Client: I have a nanobody design against a fatty acid-binding protein-like target from Psoroptidia.

The target sequence is: MAQVIPNDERFFGKFKLISSDNFDAFLKEIGVGFMQRKAANLASPDLELIKEEDGWTTIKVKTPIKNVVNRFKLGEFFQETRVDGKVCKSKVTFEPPNKFIQMQWDDNLEIKYVREFVDNKINVTSTCNGVECLRVYERADK

The starting nanobody is: QVQLVESGGGLVQVGGSLRLSCVVSGSVGDDYIMGWYRQAPGKRREMVADITIAGFARYAGSVKGRFTISRDNAKKTSYLQMNNVKPEDTGVYYCRLNGWDDYWGQGTQVTVSS

In silico complex, binder last:
């Protein structure tokens, strides 16, 4: 069940957050504490997506309070530590032509992130228990 | 200024063991993946193993069961324990720290002789 990320440079590079809608409600729904939510709502994270050798992808999320680094292969489960410290299991799949679907589980929750690449932007829809957040990133490298 | 210094390379007989160390100096932030890559003559550099800050280790299929990666976060050090080495393990081994920025060491030669 191995997937291969299309060899398409639009899916890689550096992006900056340019808009955020309903993020606090989403963070509250997934159990992020008040102080961490306060910091996260003030953050303007940078997102970096790096194509590695042998089908690996590195994703970095840089905020004023935390740098988060993960690596994954499409279709394969991986463990990651969420920004609030909770250990989660995730899997990323590709939905042609331009969407990456991340499912993320902790003990009690199922969380979905849909990253849709359109032009020079990434529309990230985050959903948990019917609470939906939209965050838009814009390409910040050449 | 961040620097990665590998040590522990050298000659090792087939079936033997060798331990590589990578010491990081400078400020690297709170989250980073440490890894070991290798490059044999005429081949592309390949991942050997990496390990997350939380200790989740991953291995290339060619070394699984023979090599063990570990890290000491207080010392900002990663280790690669190479057991039951084979001729195909010969190459330059590079330490990688991938966090806020991506850093590579200068490499240390491992040569497996029969």
């Amino acid at each position: 069940m191995a997937q291969v990320i299309p060899n398409d440079e639009r899916f890689f590079g550096k992006f900056k957050l340019i808009s955020s809608d309903n993020f606090d409600a989403f963070l509250k729904e997934i159990g992020v504490g008040f102080m961490q939510r306060k910091a996260a709502n003030l953050a303007s994270p940078d997102l970096e997506l790096i194509k590695e050798e042998d089908g690996w992808t590195t994703i970095k999320v840089k905020t004023p309070i935390k740098n988060v680094v993960n690596r994954f292969k499409l279709g394969e489960f991986f463990q990651e530590t969420r920004v609030d410290g909770k250990v989660c299991k995730s899997k990323v799949t590709f939905e042609p032509p331009n969407k990456f679907i991340q499912m993320q589980w902790d003990d009690n929750l199922e969380i979905k992130y849909v990253r849709e690449f359109v032009d020079n932007k990434i529309n990230v829809t985050s959903t948990c228990n019917g609470v939906e957040c939209l965050r838009v990133y814009e390409r910040a490298d050449k | 200024q961040v620097q990665l210094v590998e040590s522990g390379g050298g000659l090792v007989q087939v079936g033997g063991s060798l331990r590589l160390s990578c010491v990081v100096s400078g400020s690297v932030g709170d989250d980073y993946i440490m890894g070991w890559y290798r490059q044999a003559p005429g081949k592309r550099r390949e991942m050997v193993a990496d390990i997350t800050i939380a200790g989740f280790a991953r291995y290339a299929g060619s070394v699984k069961g023979r090599f063990t990666i570990s890290r000491d976060n207080a010392k900002k050090t990663s280790y690669l324990q190479m057991n039951n080495v084979k001729p195909e393990d010969t190459g330059v081994y590079y330490c990688r720290l991938n966090g806020w920025d991506d850093y590579w060491g200068q490499g240390t030669q491992v040569t497996v002789s029969s």

How does it sit?

Consultant: All structures and binding effects here come from computed models of the complex, not from measurement. Numbering runs sequentially along each chain, without an antibody scheme.

The nanobody lies against the target's strands. In CDR1, Asp31 hydrogen-bonds with target Asn67 and Val69, while Ile33 rests on the stretch from Val69 to Arg71. Binder Tyr37, Asp50 and Arg58 also meet that arginine, Asp50 through a salt bridge, and binder Phe56 covers target Gln79 and Val87. In CDR3, Arg96 pairs with target Glu52, and the backbones of Gly99 and Trp100 hydrogen-bond to target Lys60 and Lys62, respectively.

Client: Evaluate R58Y: better binder, worse binder, or equivalent?

Consultant: A worse binder, by prediction. In CDR2, Arg58 lies against target Trp56 and Arg71 and hydrogen-bonds to the Arg71 backbone. Tyrosine keeps Trp56 but bonds to the target's Gln79 backbone instead. Elsewhere, binder Asp50 gains packing against Arg71, and binder Asn98 bonds to target Lys60. Arginine's direct hold on Arg71 seems worth more, despite their like charges.

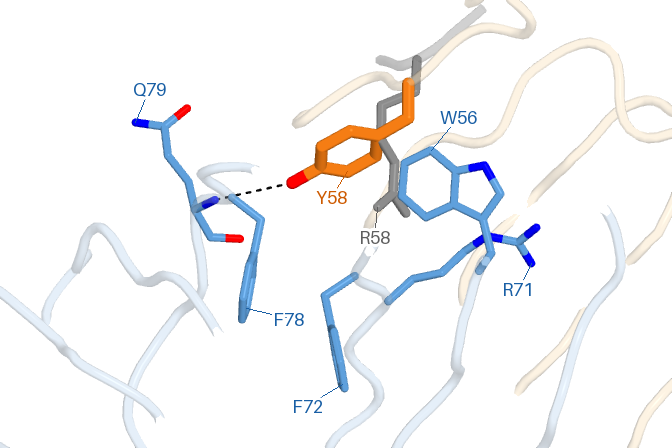
R58Y beside target Trp56, Arg71 and Gln79, with the old side chain gray, the new one orange and target residues blue. Dashes in these pictures mark polar contacts in a single prediction; the text counts only contacts that most of the models share.

Client: Would I33P likely compromise the binder's hold on the target?

Consultant: Yes, the predicted hold is far weaker. Binder Ile33 spans target Val69, Asn70 and Arg71, whereas the proline mutant has no reliable placement. Proline offers less reach and constrains the backbone, either of which could spoil that fit.

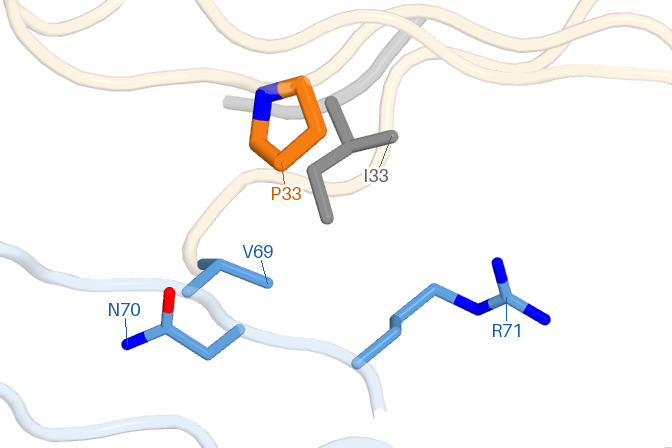
I33P with target Val69, Asn70 and Arg71.

Client: Pick the word for the D31Y mutant's binding: stronger or weaker?

Consultant: Much weaker, as modelled. Binder Asp31 bonds through its backbone to target Asn67, nestles against Asn67 and Val68, and hydrogen-bonds to the Val69 backbone. With tyrosine, no dependable complex emerges. A bulky ring probably cannot reproduce the short carboxylate's bond to the strand.

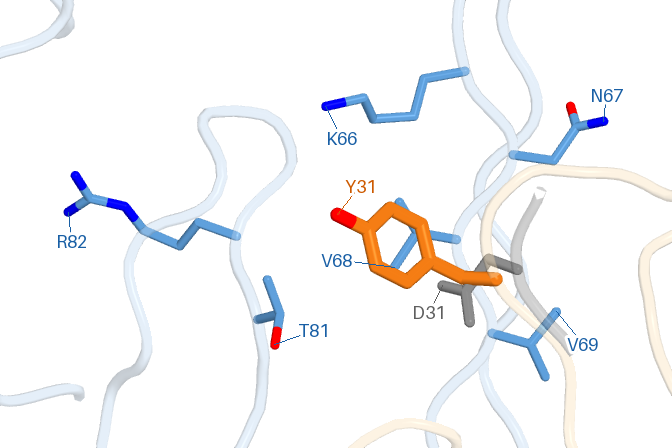
D31Y with target Asn67, Val68 and Val69.

Client: Classify the effect of I33Y on binding as increased, decreased, or unchanged.

Consultant: Predicted binding is sharply decreased. The isoleucine's contact with target Val69 through Arg71 gives way to an uncertain arrangement. Since proline and tyrosine both do badly, I infer that the site suits isoleucine's branched, moderately sized shape.

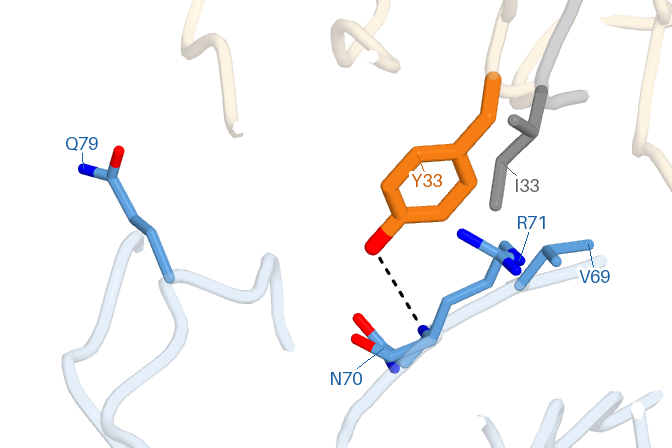
I33Y near target Val69, Asn70, Arg71 and Gln79.

Client: Is binding lost with G99R?

Consultant: Yes, computed binding declines steeply. Binder Gly99 makes a backbone hydrogen bond to target Lys60, and the arginine mutant cannot be placed with confidence. The loop may need glycine's small size or flexibility, and positive charge near a lysine could add to the trouble.

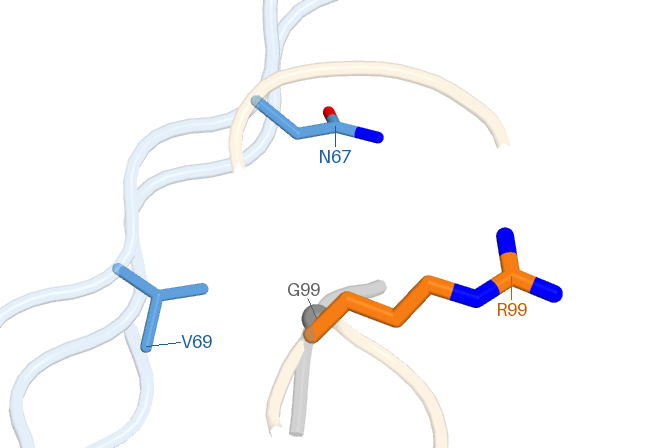
G99R with target Asn67 and Val69.

Client: Does W100F make a better, worse or equivalent binder?

Consultant: A far worse one in the predictions. Binder Trp100 leans on target Lys62 and Asn67, with its backbone bonded to Lys62. Phenylalanine leaves the binding mode unresolved. It is smaller and lacks tryptophan's polar NH, so an aromatic ring alone is apparently insufficient.

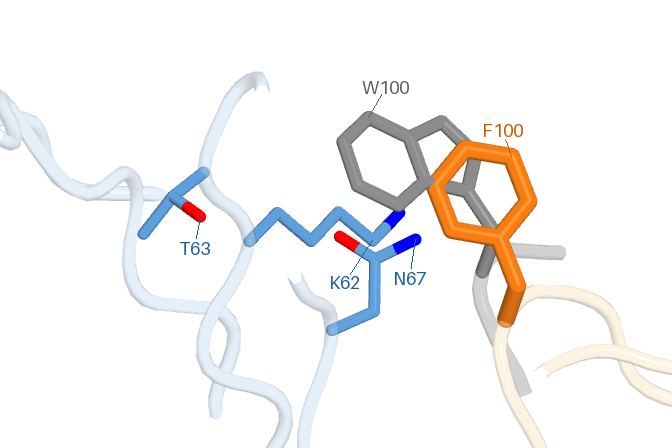
W100F beside target Lys62, Thr63 and Asn67.

Client: Is G99L likely to loosen the nanobody's grip?

Consultant: Yes, it is expected to loosen it greatly. Where glycine bonds to target Lys60, leucine yields no trustworthy structure of the complex. Leucine is uncharged, so crowding or restricted backbone angles would explain both mutations here better than charge does.

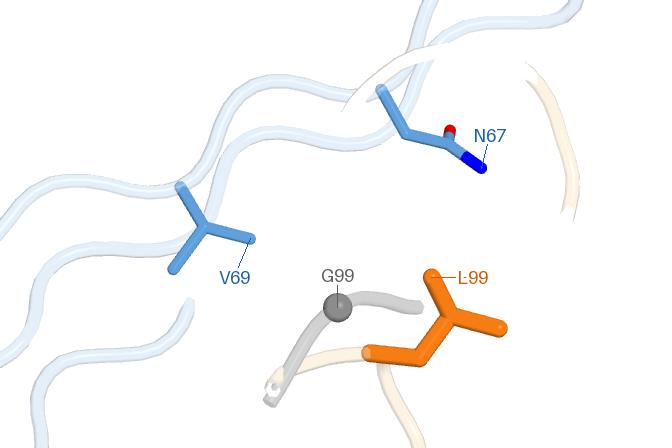
G99L with target Asn67 and Val69.

Client: Stronger or weaker binding for D30N?

Consultant: Stronger, by prediction. Asp30 in CDR1 has no consistent contact with the target, but asparagine settles against target Lys66 and hydrogen-bonds to the Asn67 backbone. Its amide can donate a hydrogen bond, which a carboxylate cannot, and that plausibly explains the gain. This mutant becomes the running best, so D30N carries forward.

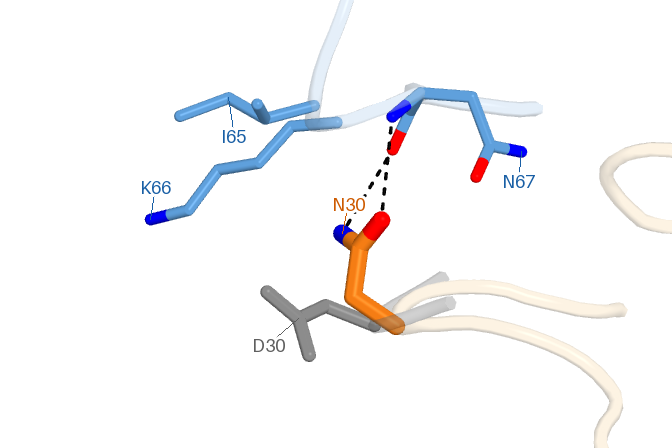
D30N beside target Ile65, Lys66 and Asn67.

Client: On that background, is binding increased, decreased or unchanged by W100G?

Consultant: Greatly decreased in the model. In the running best, Trp100 lies against target Lys62, Lys66 and Asn67. Glycine only grazes target Lys60, Lys62 and Asn67, and the backbone bond to Lys62 disappears. The ring probably both supplies contact surface and steadies the loop.

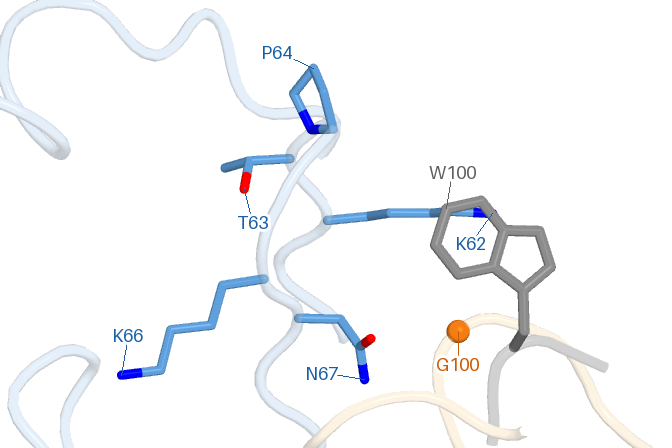
W100G with target Lys62, Lys66 and Asn67.

Client: Does D31N cost any binding?

Consultant: Yes, a great deal of predicted binding. Asparagine stays on target Asn67 and adds a bond to its backbone, but loses the Val68 contact and the bond to the Val69 backbone. Binder Asn30 also loses its own bond to Asn67. The swap that helps next door seems here to disrupt the hydrogen-bond pattern along the strand.

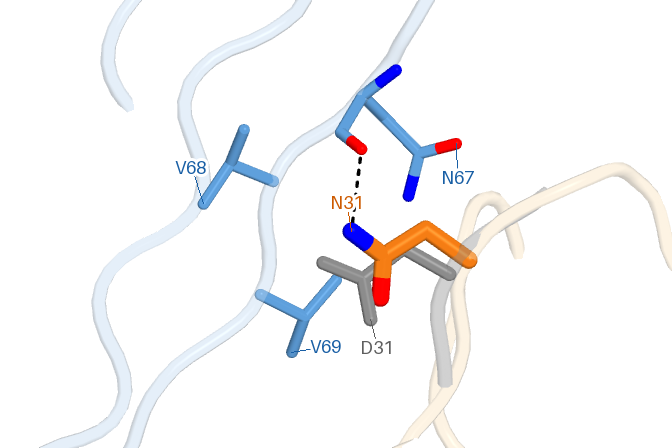
D31N alongside target Asn67, Val68 and Val69.

Client: How does N98Y rate: better, worse or equivalent?

Consultant: Far worse, as computed. In the running best, Asn98 of CDR3 hydrogen-bonds to target Lys60. The tyrosine mutant finds no convincing position, so contacts cannot settle the cause, though the ring may be too large for the space.

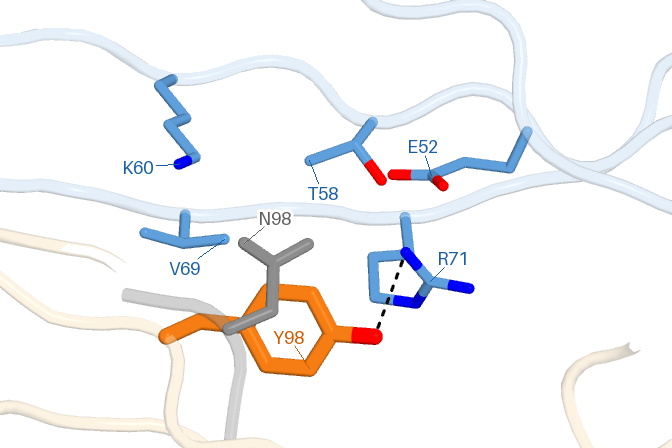
N98Y among target Thr58, Lys60, Val69 and Arg71.

Client: Would D31S compromise the hold?

Consultant: Yes, severely, according to the prediction. Binder Asp31's contacts with target Asn67 through Val69 give way to a poorly defined complex. Serine is small and polar, but its hydroxyl presumably lacks the reach or charge to stand in for aspartate.

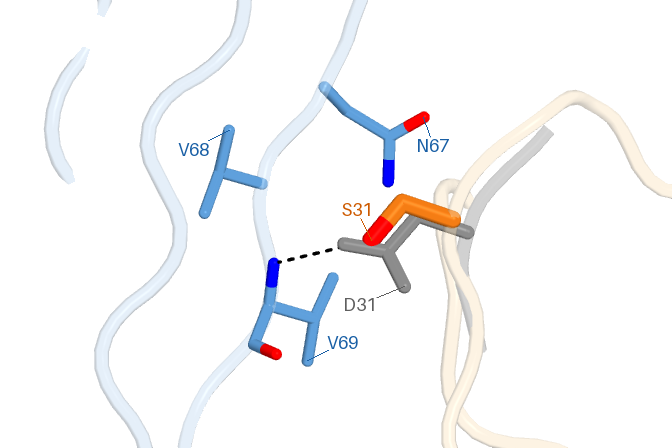
D31S with target Asn67, Val68 and Val69.

Client: Which describes binding with R58P, stronger or weaker?

Consultant: Weaker, as modelled. Proline still touches target Trp56 but gives up the packing and hydrogen bond with Arg71. Binder Phe56 picks up target Phe78, apparently without making up the difference. As with tyrosine, keeping Trp56 while releasing Arg71 looks like a poor trade.

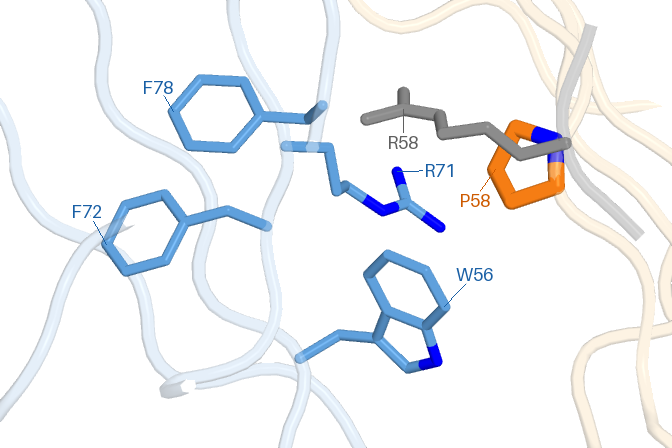
R58P near target Trp56, Arg71 and Phe78.

Client: How would you classify binding after W100Y: increased, decreased or unchanged?

Consultant: Increased, in the prediction. Tyrosine keeps the backbone bond to target Lys62 and still rests on Lys62 and Asn67, while the Lys66 contact drops away. Those contacts don't explain the gain. Tyrosine and tryptophan both have a ring bearing a polar group, which may matter, although the phenylalanine comparison lacks D30N. W100Y joins D30N in the running best.

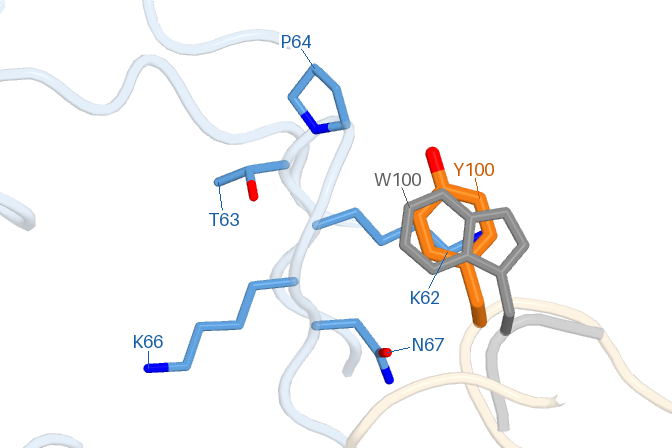
W100Y beside target Lys62, Lys66 and Asn67.

Client: Is binding lost with D31W?

Consultant: Yes, expected binding falls a long way. Binder Asp31 fits closely along target Asn67, Val68 and Val69, while tryptophan leaves the nanobody's position in doubt. Large and small replacements alike do poorly, suggesting a specific need for the carboxylate.

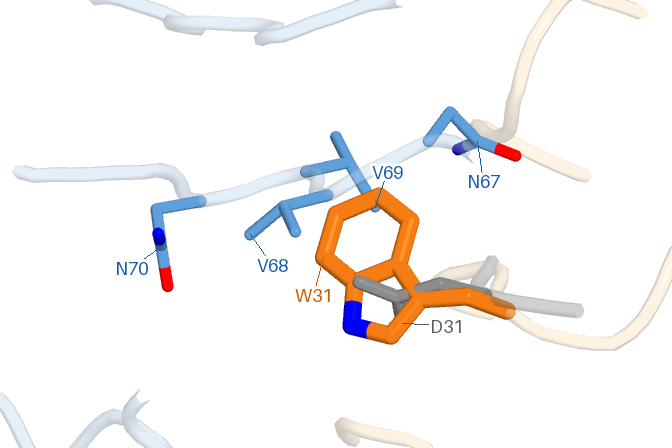
D31W laid onto the earlier design's pose, with target Asn67, Val68, Val69 and Asn70.

Client: Evaluate N98L: better binder, worse binder, or equivalent?

Consultant: A better binder, by prediction. Leucine trades asparagine's hydrogen bond to target Lys60 for packing against Thr58, Val69 and Arg71. The backbone of binder Tyr100 now bonds to Lys60, and framework Arg44 gains a salt bridge with target Asp54. Leucine probably fits the nonpolar parts of this patch where tyrosine's larger ring cannot. N98L enters the running best.

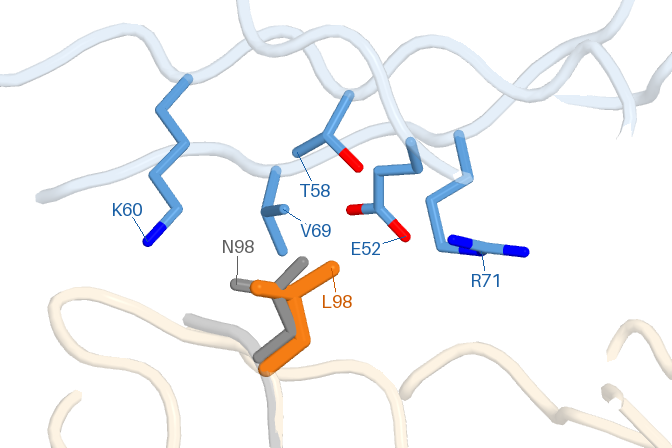
N98L among target Thr58, Lys60, Val69 and Arg71.

Client: Which design comes out best overall?

Consultant: The one combining D30N, N98L and W100Y. Its predicted binding is far better than the starting design's, and its interface is modelled with confidence.

Its sequence is: QVQLVESGGGLVQVGGSLRLSCVVSGSVGNDYIMGWYRQAPGKRREMVADITIAGFARYAGSVKGRFTISRDNAKKTSYLQMNNVKPEDTGVYYCRLLGYDDYWGQGTQVTVSS

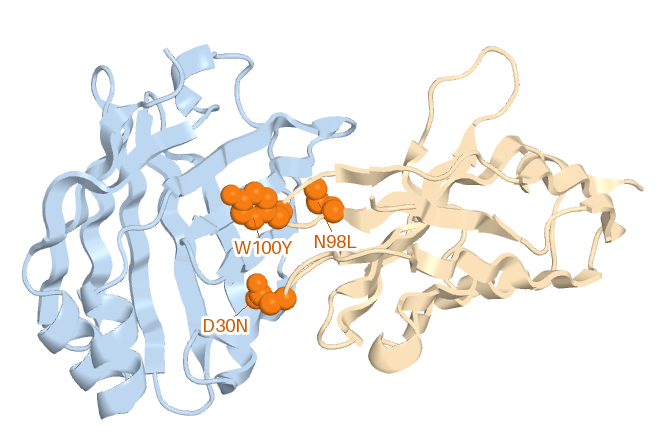
The whole final complex, with the target pale blue, the binder pale orange and the side chains changed by D30N, N98L and W100Y as orange spheres.

Client: What does this target want from a binder?

Consultant: The predictions favor a CDR1 matched to the target strand from Lys66 to Arg71: an amide at binder position 30, aspartate at 31 and branched, nonpolar isoleucine at 33. In CDR2, they favor arginine at 58, reaching both Trp56 and Arg71 on the target. In CDR3, they favor a medium-sized aliphatic side chain, leucine, at 98, glycine at 99 and an aromatic with a polar group, preferably tyrosine, at 100.

Around these, the modelled interface has salt bridges from binder Asp50 to target Arg71, binder Arg96 to target Glu52, and binder Arg44 to target Glu53 and Asp54. Binder Met47 and Phe56 add packing, though no mutation tests any of these supporting residues.

The predictions argue against replacing binder Asp31, even with asparagine, and against proline or tyrosine at 33 or 58. They also disfavor tyrosine's bulk at 98, large side chains at 99, and phenylalanine or glycine at 100.